Designing a nanobody against a DUF4351 domain-containing protein

The site on this target, a DUF4351 domain-containing protein from Thermosynechococcus, posed a problem of mixed chemistry. Its largely helical surface set leucines, phenylalanines and a cysteine among negatively charged glutamates, so a binder had to cover nonpolar groups while accommodating carboxylates that are costly to remove from water. All structures and binding effects described here were inferred by computation, and none was measured.

Target sequence: AREEGLQQGLQQGLQQGLQQGLQQGLQEGEVLVVLRLLRRRFGSVPRELEECIRHLSPNQIEALAEALLDFTDLEEVFAWLNRSA

Starting nanobody: QVQLVESGGGLVQPGGSLRLSCAASGFTGYIAFIGWYRQAPGKQRELVARFLMNVAIEYADSVKGRFTISGDNAKNTVYLQMNSLKPEDTAVYYCNAAAVTRSRLYEVEEYWGQGTQVTVSS

A model of the two together, with the target as the first chain:
Amino acid sequence: AREEGLQQGLQQGLQQGLQQGLQQGLQEGEVLVVLRLLRRRFGSVPRELEECIRHLSPNQIEALAEALLDFTDLEEVFAWLNRSA
Amino acid sequence: QVQLVESGGGLVQPGGSLRLSCAASGFTGYIAFIGWYRQAPGKQRELVARFLMNVAIEYADSVKGRFTISGDNAKNTVYLQMNSLKPEDTAVYYCNAAAVTRSRLYEVEEYWGQGTQVTVSS
Repeated sequence: AREEGLQQGLQQGLQQGLQQGLQQGLQEGEVLVVLRLLRRRFGSVPRELEECIRHLSPNQIEALAEALLDFTDLEEVFAWLNRSA
Repeated sequence: QVQLVESGGGLVQPGGSLRLSCAASGFTGYIAFIGWYRQAPGKQRELVARFLMNVAIEYADSVKGRFTISGDNAKNTVYLQMNSLKPEDTAVYYCNAAAVTRSRLYEVEEYWGQGTQVTVSS
């Protein structure tokens, strides 16, 4: 009974930590893919622009990923990030 | 020629309010960051509040709930409303911007105003 309660507590803690790590990893992966696409298309991405992109919500980063397919220069990324809500 | 011009500083009693303004001019591209830093005597310059384009606003923990940054990046004017002022808010407040020029859209340049003194004392 004591060993079973300790095992359940350890398993629950591991599951919570793994799930939080997976969510963070998925969001970080989305940002890294978008940044890689931008660098491939435009050559480089200023650190300040990268910082702004890292503040985007998951829905916003996915919307940017779709929009960048239509961009022809880096200026359009700045314009996209400056649009109102 | 890029200019950042602060105004609105002064002497105020504890619990009082001040509103700082920063007029930005001469930018030929996009402003990535714009906001306020402050430096108290003998201390390092620290972030107070800044816009990250139209994506986010960052505040120092020490001013959250008391200070509000506002403005319009398209108008290139930024305001800092400072309420419930404390003696520890005494500092020179600097407008700061990080921006790209149209000739080098991937190279960010940093600009500073001359600063405006805020003094909170009885």

Residues are numbered sequentially along each chain, without an antibody numbering scheme. In the starting model, the binder's CDR2 lay against target C52, H55, L81 and N82, while CDR1 and CDR3 reached target E48, E75 and F78. A script chose the mutations, applying each round's to the running best.

Round 1 tried L105Y, and the predicted interface was likely worse than that of the starting design. The CDR3 leucine had rested against target E75, but the variant could not be placed reliably on the target. A broad, rigid ring may have been too bulky there.

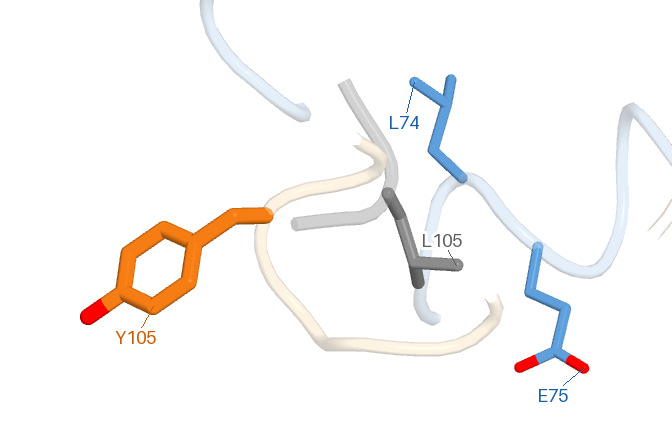
L105Y is shown near target L74 and E75, with the old side chain gray, the new one orange and target residues blue. In every panel, a dashed line is a polar contact in that particular model; only those that persist from model to model count as bonds in the text.

Round 2 combined A98V and Y106L, and this variant was predicted to be a weaker binder than the running best. In CDR3, A98 had only grazed target E48, while Y106 had lain against target L74. No dependable model of the complex emerged, and the cost of adding a branched side chain could not be separated from that of removing a ring.

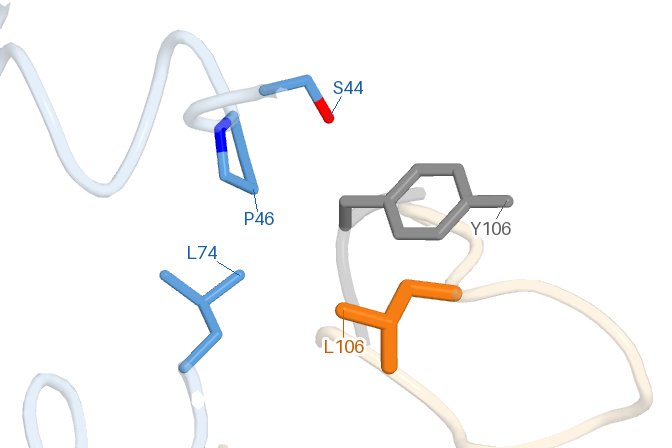
Y106L is overlaid on the earlier design's pose, with target S44, P46 and L74.

In round 3, the expected effect of V55A was weaker binding. This CDR2 valine had nestled among target C52, H55, L56 and L81. The variant's placement was uncertain, but losing two methyl groups plausibly left that largely nonpolar patch underfilled.

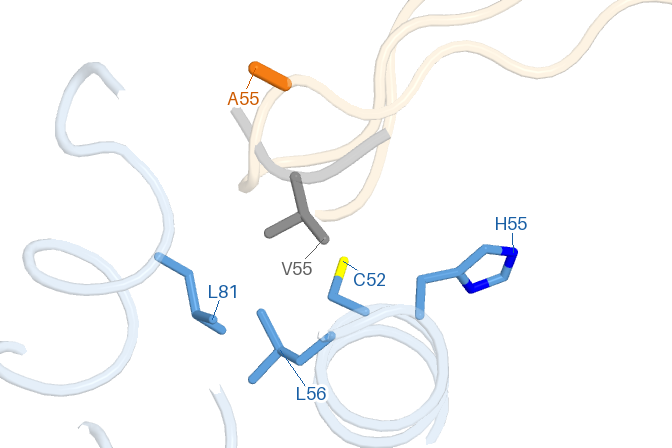
V55A is overlaid on the earlier design's pose, with target C52, H55, L56 and L81.

Round 4 introduced Y30W, whose modelled interface was about as good as that of the running best. The CDR1 tyrosine had hydrogen-bonded to target E75 and packed against E75 and F78. Tryptophan lost the hydrogen bond but kept the packing and extended it to target A79 and N82, while binder F33 gained contact with target C52. The broader coverage may have compensated for the missing bond. The mutation was not carried forward.

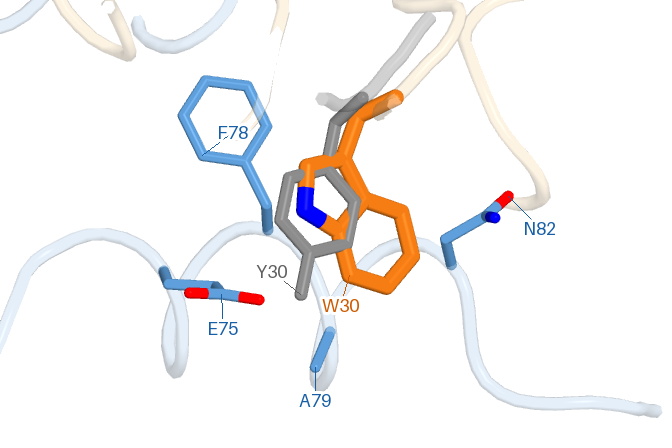
Y30W is shown with target E75, F78, A79 and N82.

The M53G variant of round 5 was probably a weaker binder than the running best, according to the prediction. From CDR2, methionine had spanned target C52, F78, L81 and N82. With glycine, no clear binding arrangement was found. Removing the side chain presumably emptied a space between the target's helices and may also have loosened the loop.

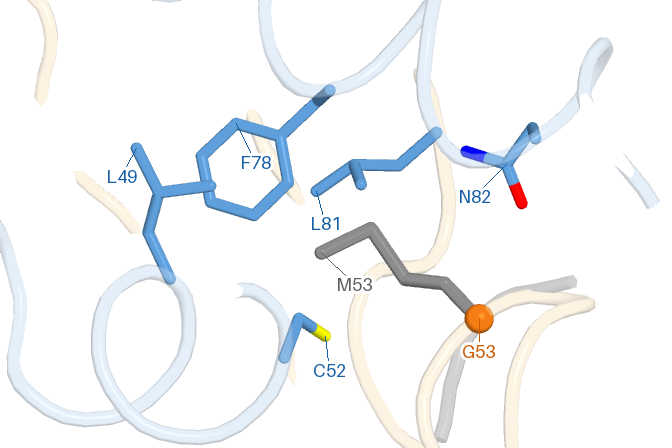
M53G is shown with target C52, F78, L81 and N82.

In round 6, Y30R was predicted to weaken binding. Arginine could in principle have paired with target E75, the tyrosine's hydrogen-bond partner, but there was no trustworthy structure to support such a pair. Positive charge seemed a poor substitute for a ring lying against target F78.

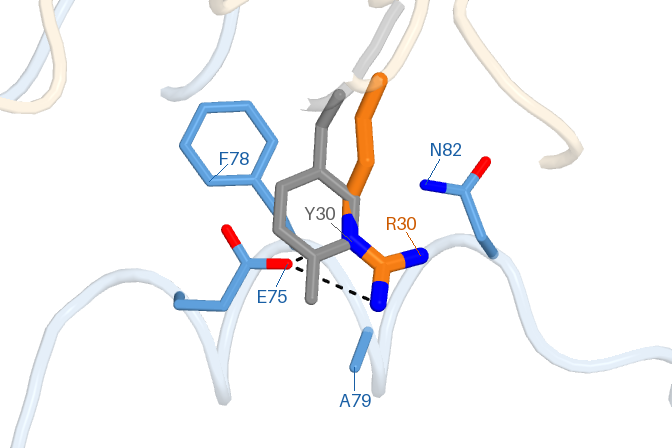
Y30R appears beside target E75, F78, A79 and N82.

Round 7 tried V55F, and the computed interface was likely poorer than that of the running best. The valine's contacts with target C52, H55, L56 and L81 gave way to an unresolved complex. Since alanine had also fared worse, the position appeared to be sensitive to size in both directions.

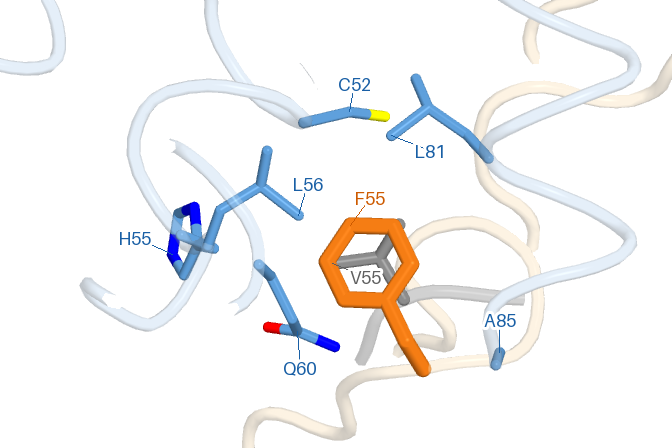
V55F is shown with target C52, H55, L56 and L81.

Round 8 produced the N54E variant, which was expected to bind less well than the running best. The CDR2 asparagine had touched target N82 and hydrogen-bonded to its backbone. Glutamate is longer and charged, and its side chain cannot ordinarily donate a hydrogen bond. Any of these differences could have mattered, but the model was too uncertain to distinguish them.

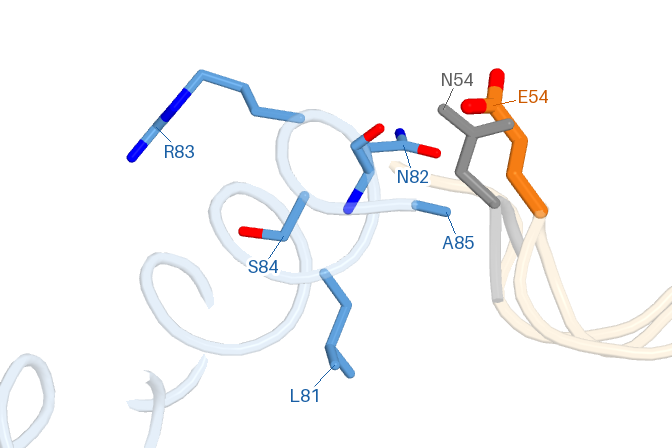
N54E is shown beside the target stretch from L81 to A85.

Round 9 paired Y30K with R102P, and the predicted effect was weaker binding. Both original residues had engaged target E75, Y30 through a hydrogen bond and R102, in CDR3, through a salt bridge. The variant had no well-defined position on the target. Replacing both partners of E75 was a plausible cause, as was proline's constraint on the loop, but this round could not apportion the loss.

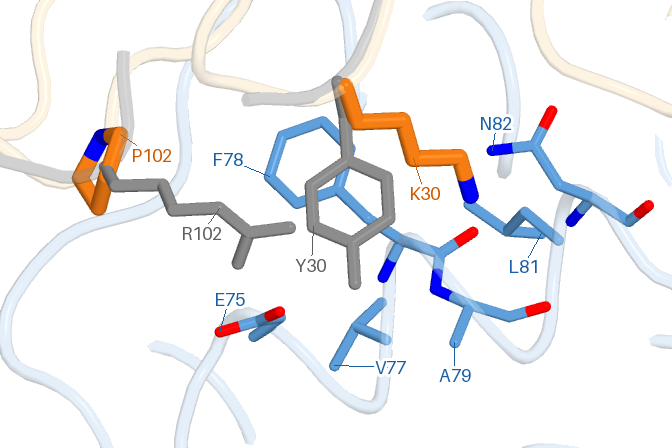
Y30K and R102P are overlaid on the earlier design's pose, with target E75, F78, A79 and N82.

Round 10 tested Y30K alone, and its predicted interface was likely worse than that of the running best. Even with binder R102 intact, the complex could not be modelled reliably. Like arginine, lysine offered a charge to target E75 but lacked the ring that had met target F78. The separate effect of R102P remained unknown.

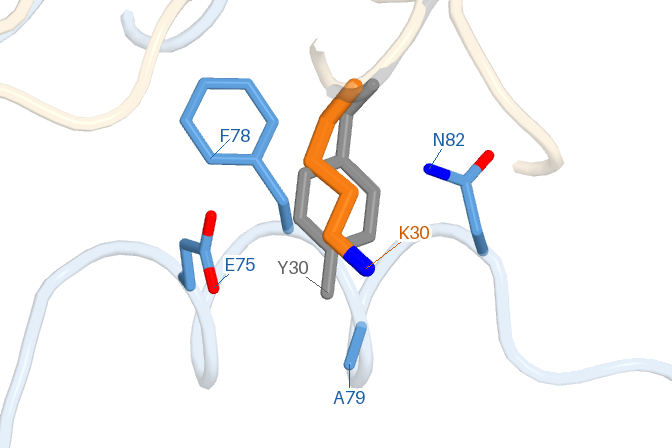
Y30K is shown with target E75, F78, A79 and N82.

In round 11, the F33G variant was computed to be a weaker binder than the running best. This CDR1 phenylalanine had lain against target E48 and E51, a reminder that glutamates have carbon stems on which a ring can rest. Glycine offered no such surface, which may explain why no convincing complex was obtained.

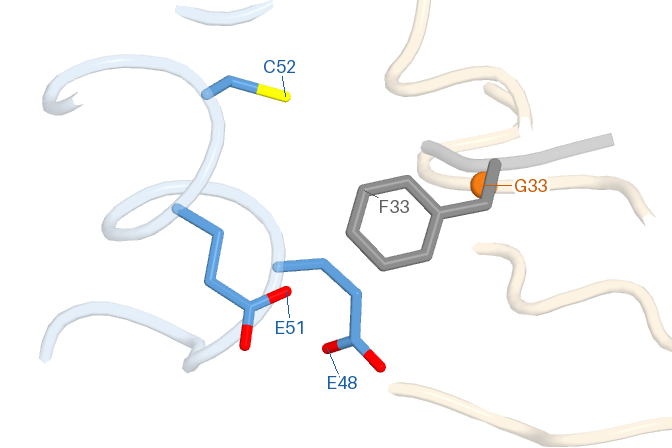
F33G appears with target E48, E51 and C52.

Round 12 made V108M, with weaker binding as the expected result. The CDR3 valine had contacted target P46 and E48, whereas the methionine's contacts could not be established. A longer, more flexible chain may have fitted less neatly, despite being similarly nonpolar.

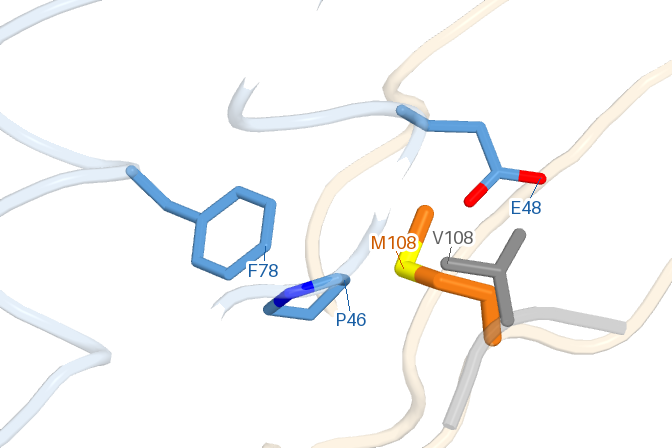
V108M is shown with target P46, E48 and F78.

For Y30F in round 13, the modelled interface was likely worse than that of the running best. The mutation removed only the hydroxyl, the likely hydrogen-bond donor to target E75, yet the binder's placement became uncertain. Taken with the other substitutions here, this suggested that position 30 needed an aromatic ring and something more, either tyrosine's hydrogen bond or tryptophan's wider surface.

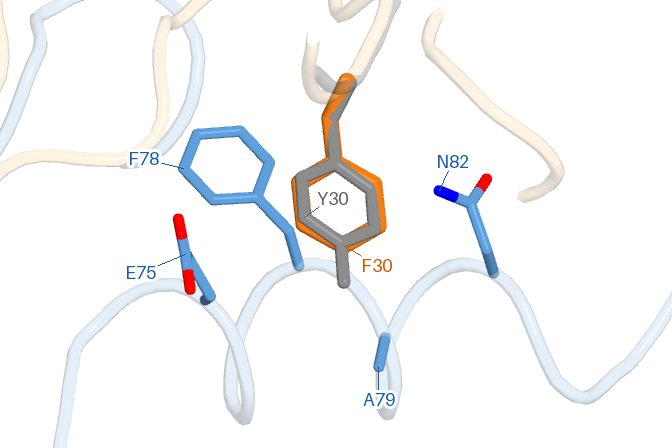
Y30F is shown beside target E75, F78, A79 and N82.

The N54H variant of round 14 was predicted to bind more weakly than the running best. Histidine can donate a hydrogen bond, but no reliable structure showed it taking over the link to the backbone of target N82. As with glutamate, a larger side chain may have been unable to match asparagine's geometry. The starting design remained the running best.

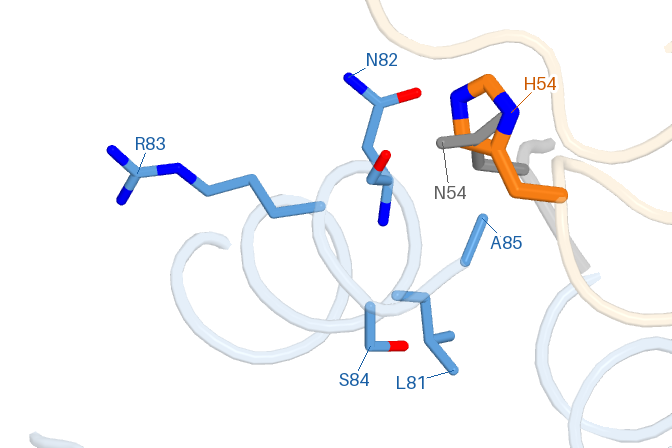
N54H appears beside target L81, N82, R83, S84 and A85.

Round 15 combined A98K and E110D in CDR3, and binding was predicted to become much stronger. Where alanine had scarcely reached target E48, lysine packed against it. Position 110 made no lasting target contact as either glutamate or aspartate. A longer, positively charged side chain beside an acidic residue was a reasonable explanation, although no salt bridge was identified and neither mutation was tested alone. Both were carried forward.

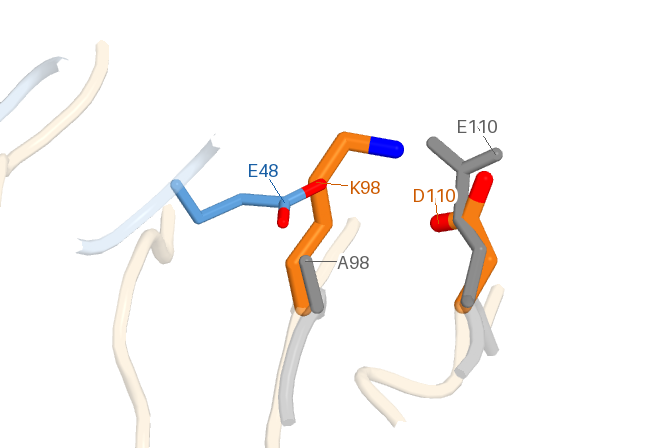
A98K and E110D are shown with target E48.

Round 16 tried E109D, and the computed interface was likely better than that of the running best. This CDR3 position had no persistent contact with the target before or after, and elsewhere binder Y30 lost a contact it had by then made with target A79. The contacts therefore did not explain the gain, though a shorter side chain might have altered the loop's preferred shape. E109D was kept.

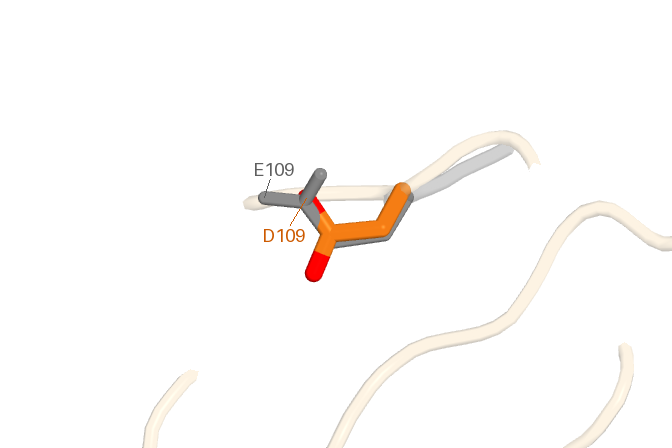
E109D is shown with no target residue near enough to be drawn.

In round 17, the L105I variant was predicted to be a stronger binder than the running best. By this stage the leucine contacted target L74, E75 and F78, and isoleucine touched the same residues. Elsewhere, binder Y30 regained target A79, binder V108 picked up target P46, and binder Y106 exchanged contact with target S44 for F42. Branching closer to the backbone may have adjusted the loop's fit without adding tyrosine's bulk. L105I was carried forward.

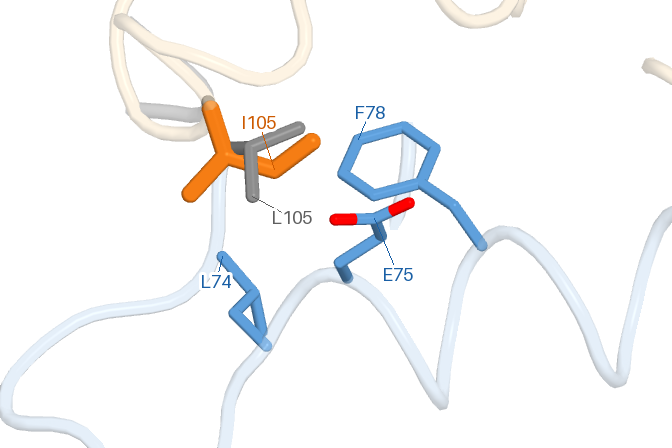
L105I is shown with target L74, E75 and F78.

Round 18 paired I105K with V108Y, and the expected effect was much weaker binding. Lysine gave up isoleucine's packing against target L74, E75 and F78 and only brushed F42. Tyrosine kept valine's contact with target P46 and replaced its packing against E48 with a hydrogen bond. Binder Y30 lost both its hydrogen bond and its packing with target E75, and binder F33 lost target E51. Meanwhile, binder A32 and F33 gained target F78, and binder R50 formed a salt bridge with target E48. The interface appeared to have shifted, with the new contacts failing to repay the old. Neither mutation could be blamed alone, and neither was kept.

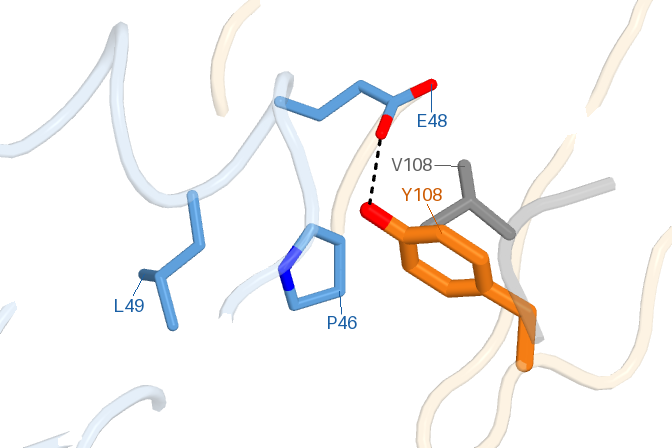
V108Y is shown with target P46, E48 and L49.

Round 19 introduced R104N, whose predicted interface was about equal to that of the running best. Neither residue at this CDR3 position stayed in contact with the target, although binder Y106 regained contact with target S44. The arginine's charge seemed to contribute little there, and the mutation was not adopted.

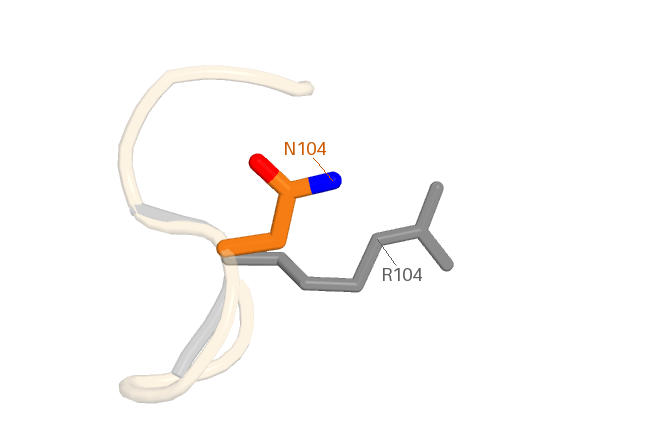
R104N is shown with no target residue close enough to appear.

The best design overall was that of round 17, carrying A98K, L105I, E109D and E110D. Its interface was modelled with confidence, and it was predicted to bind far better than the starting nanobody.

Final sequence: QVQLVESGGGLVQPGGSLRLSCAASGFTGYIAFIGWYRQAPGKQRELVARFLMNVAIEYADSVKGRFTISGDNAKNTVYLQMNSLKPEDTAVYYCNAKAVTRSRIYEVDDYWGQGTQVTVSS

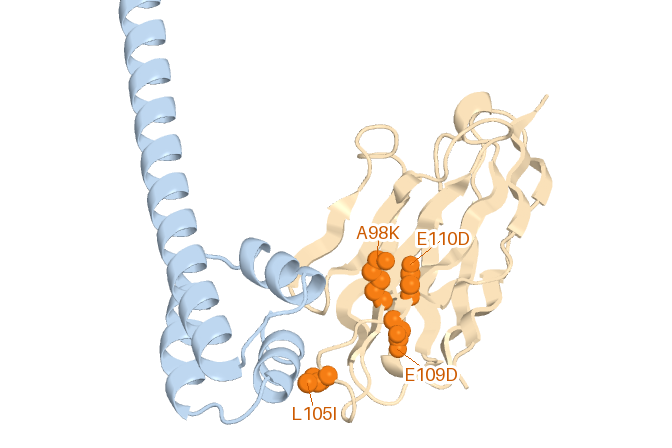
The whole final complex is shown with the target pale blue, the binder pale orange and the side chains changed by A98K, L105I, E109D and E110D as orange spheres.

The predictions favored a binder that covered the target's nonpolar groups with closely fitted side chains. In CDR2, this meant a long M53 reaching across target C52, F78 and L81, a medium-sized V55, and the small amide of N54 at the backbone of target N82. In CDR3, it meant compact, branched residues, with I105 against target L74 and F78 and V108 against target P46. In CDR1, it meant a ring at F33 and tyrosine or tryptophan at position 30.

Around that packing, the favored design gave the target's glutamates basic or hydrogen-bonding neighbours: binder Y30 and R102 at target E75, binder R50 at target E51, and binder K98 at target E48. K98 was supported only together with D110, while D109 was favored without steady target contact. The predictions argued against cutting contact residues down to glycine or alanine, enlarging binder positions 54, 55, 105 or 108, and trading the ring at position 30 for a positive charge merely because a glutamate lay nearby.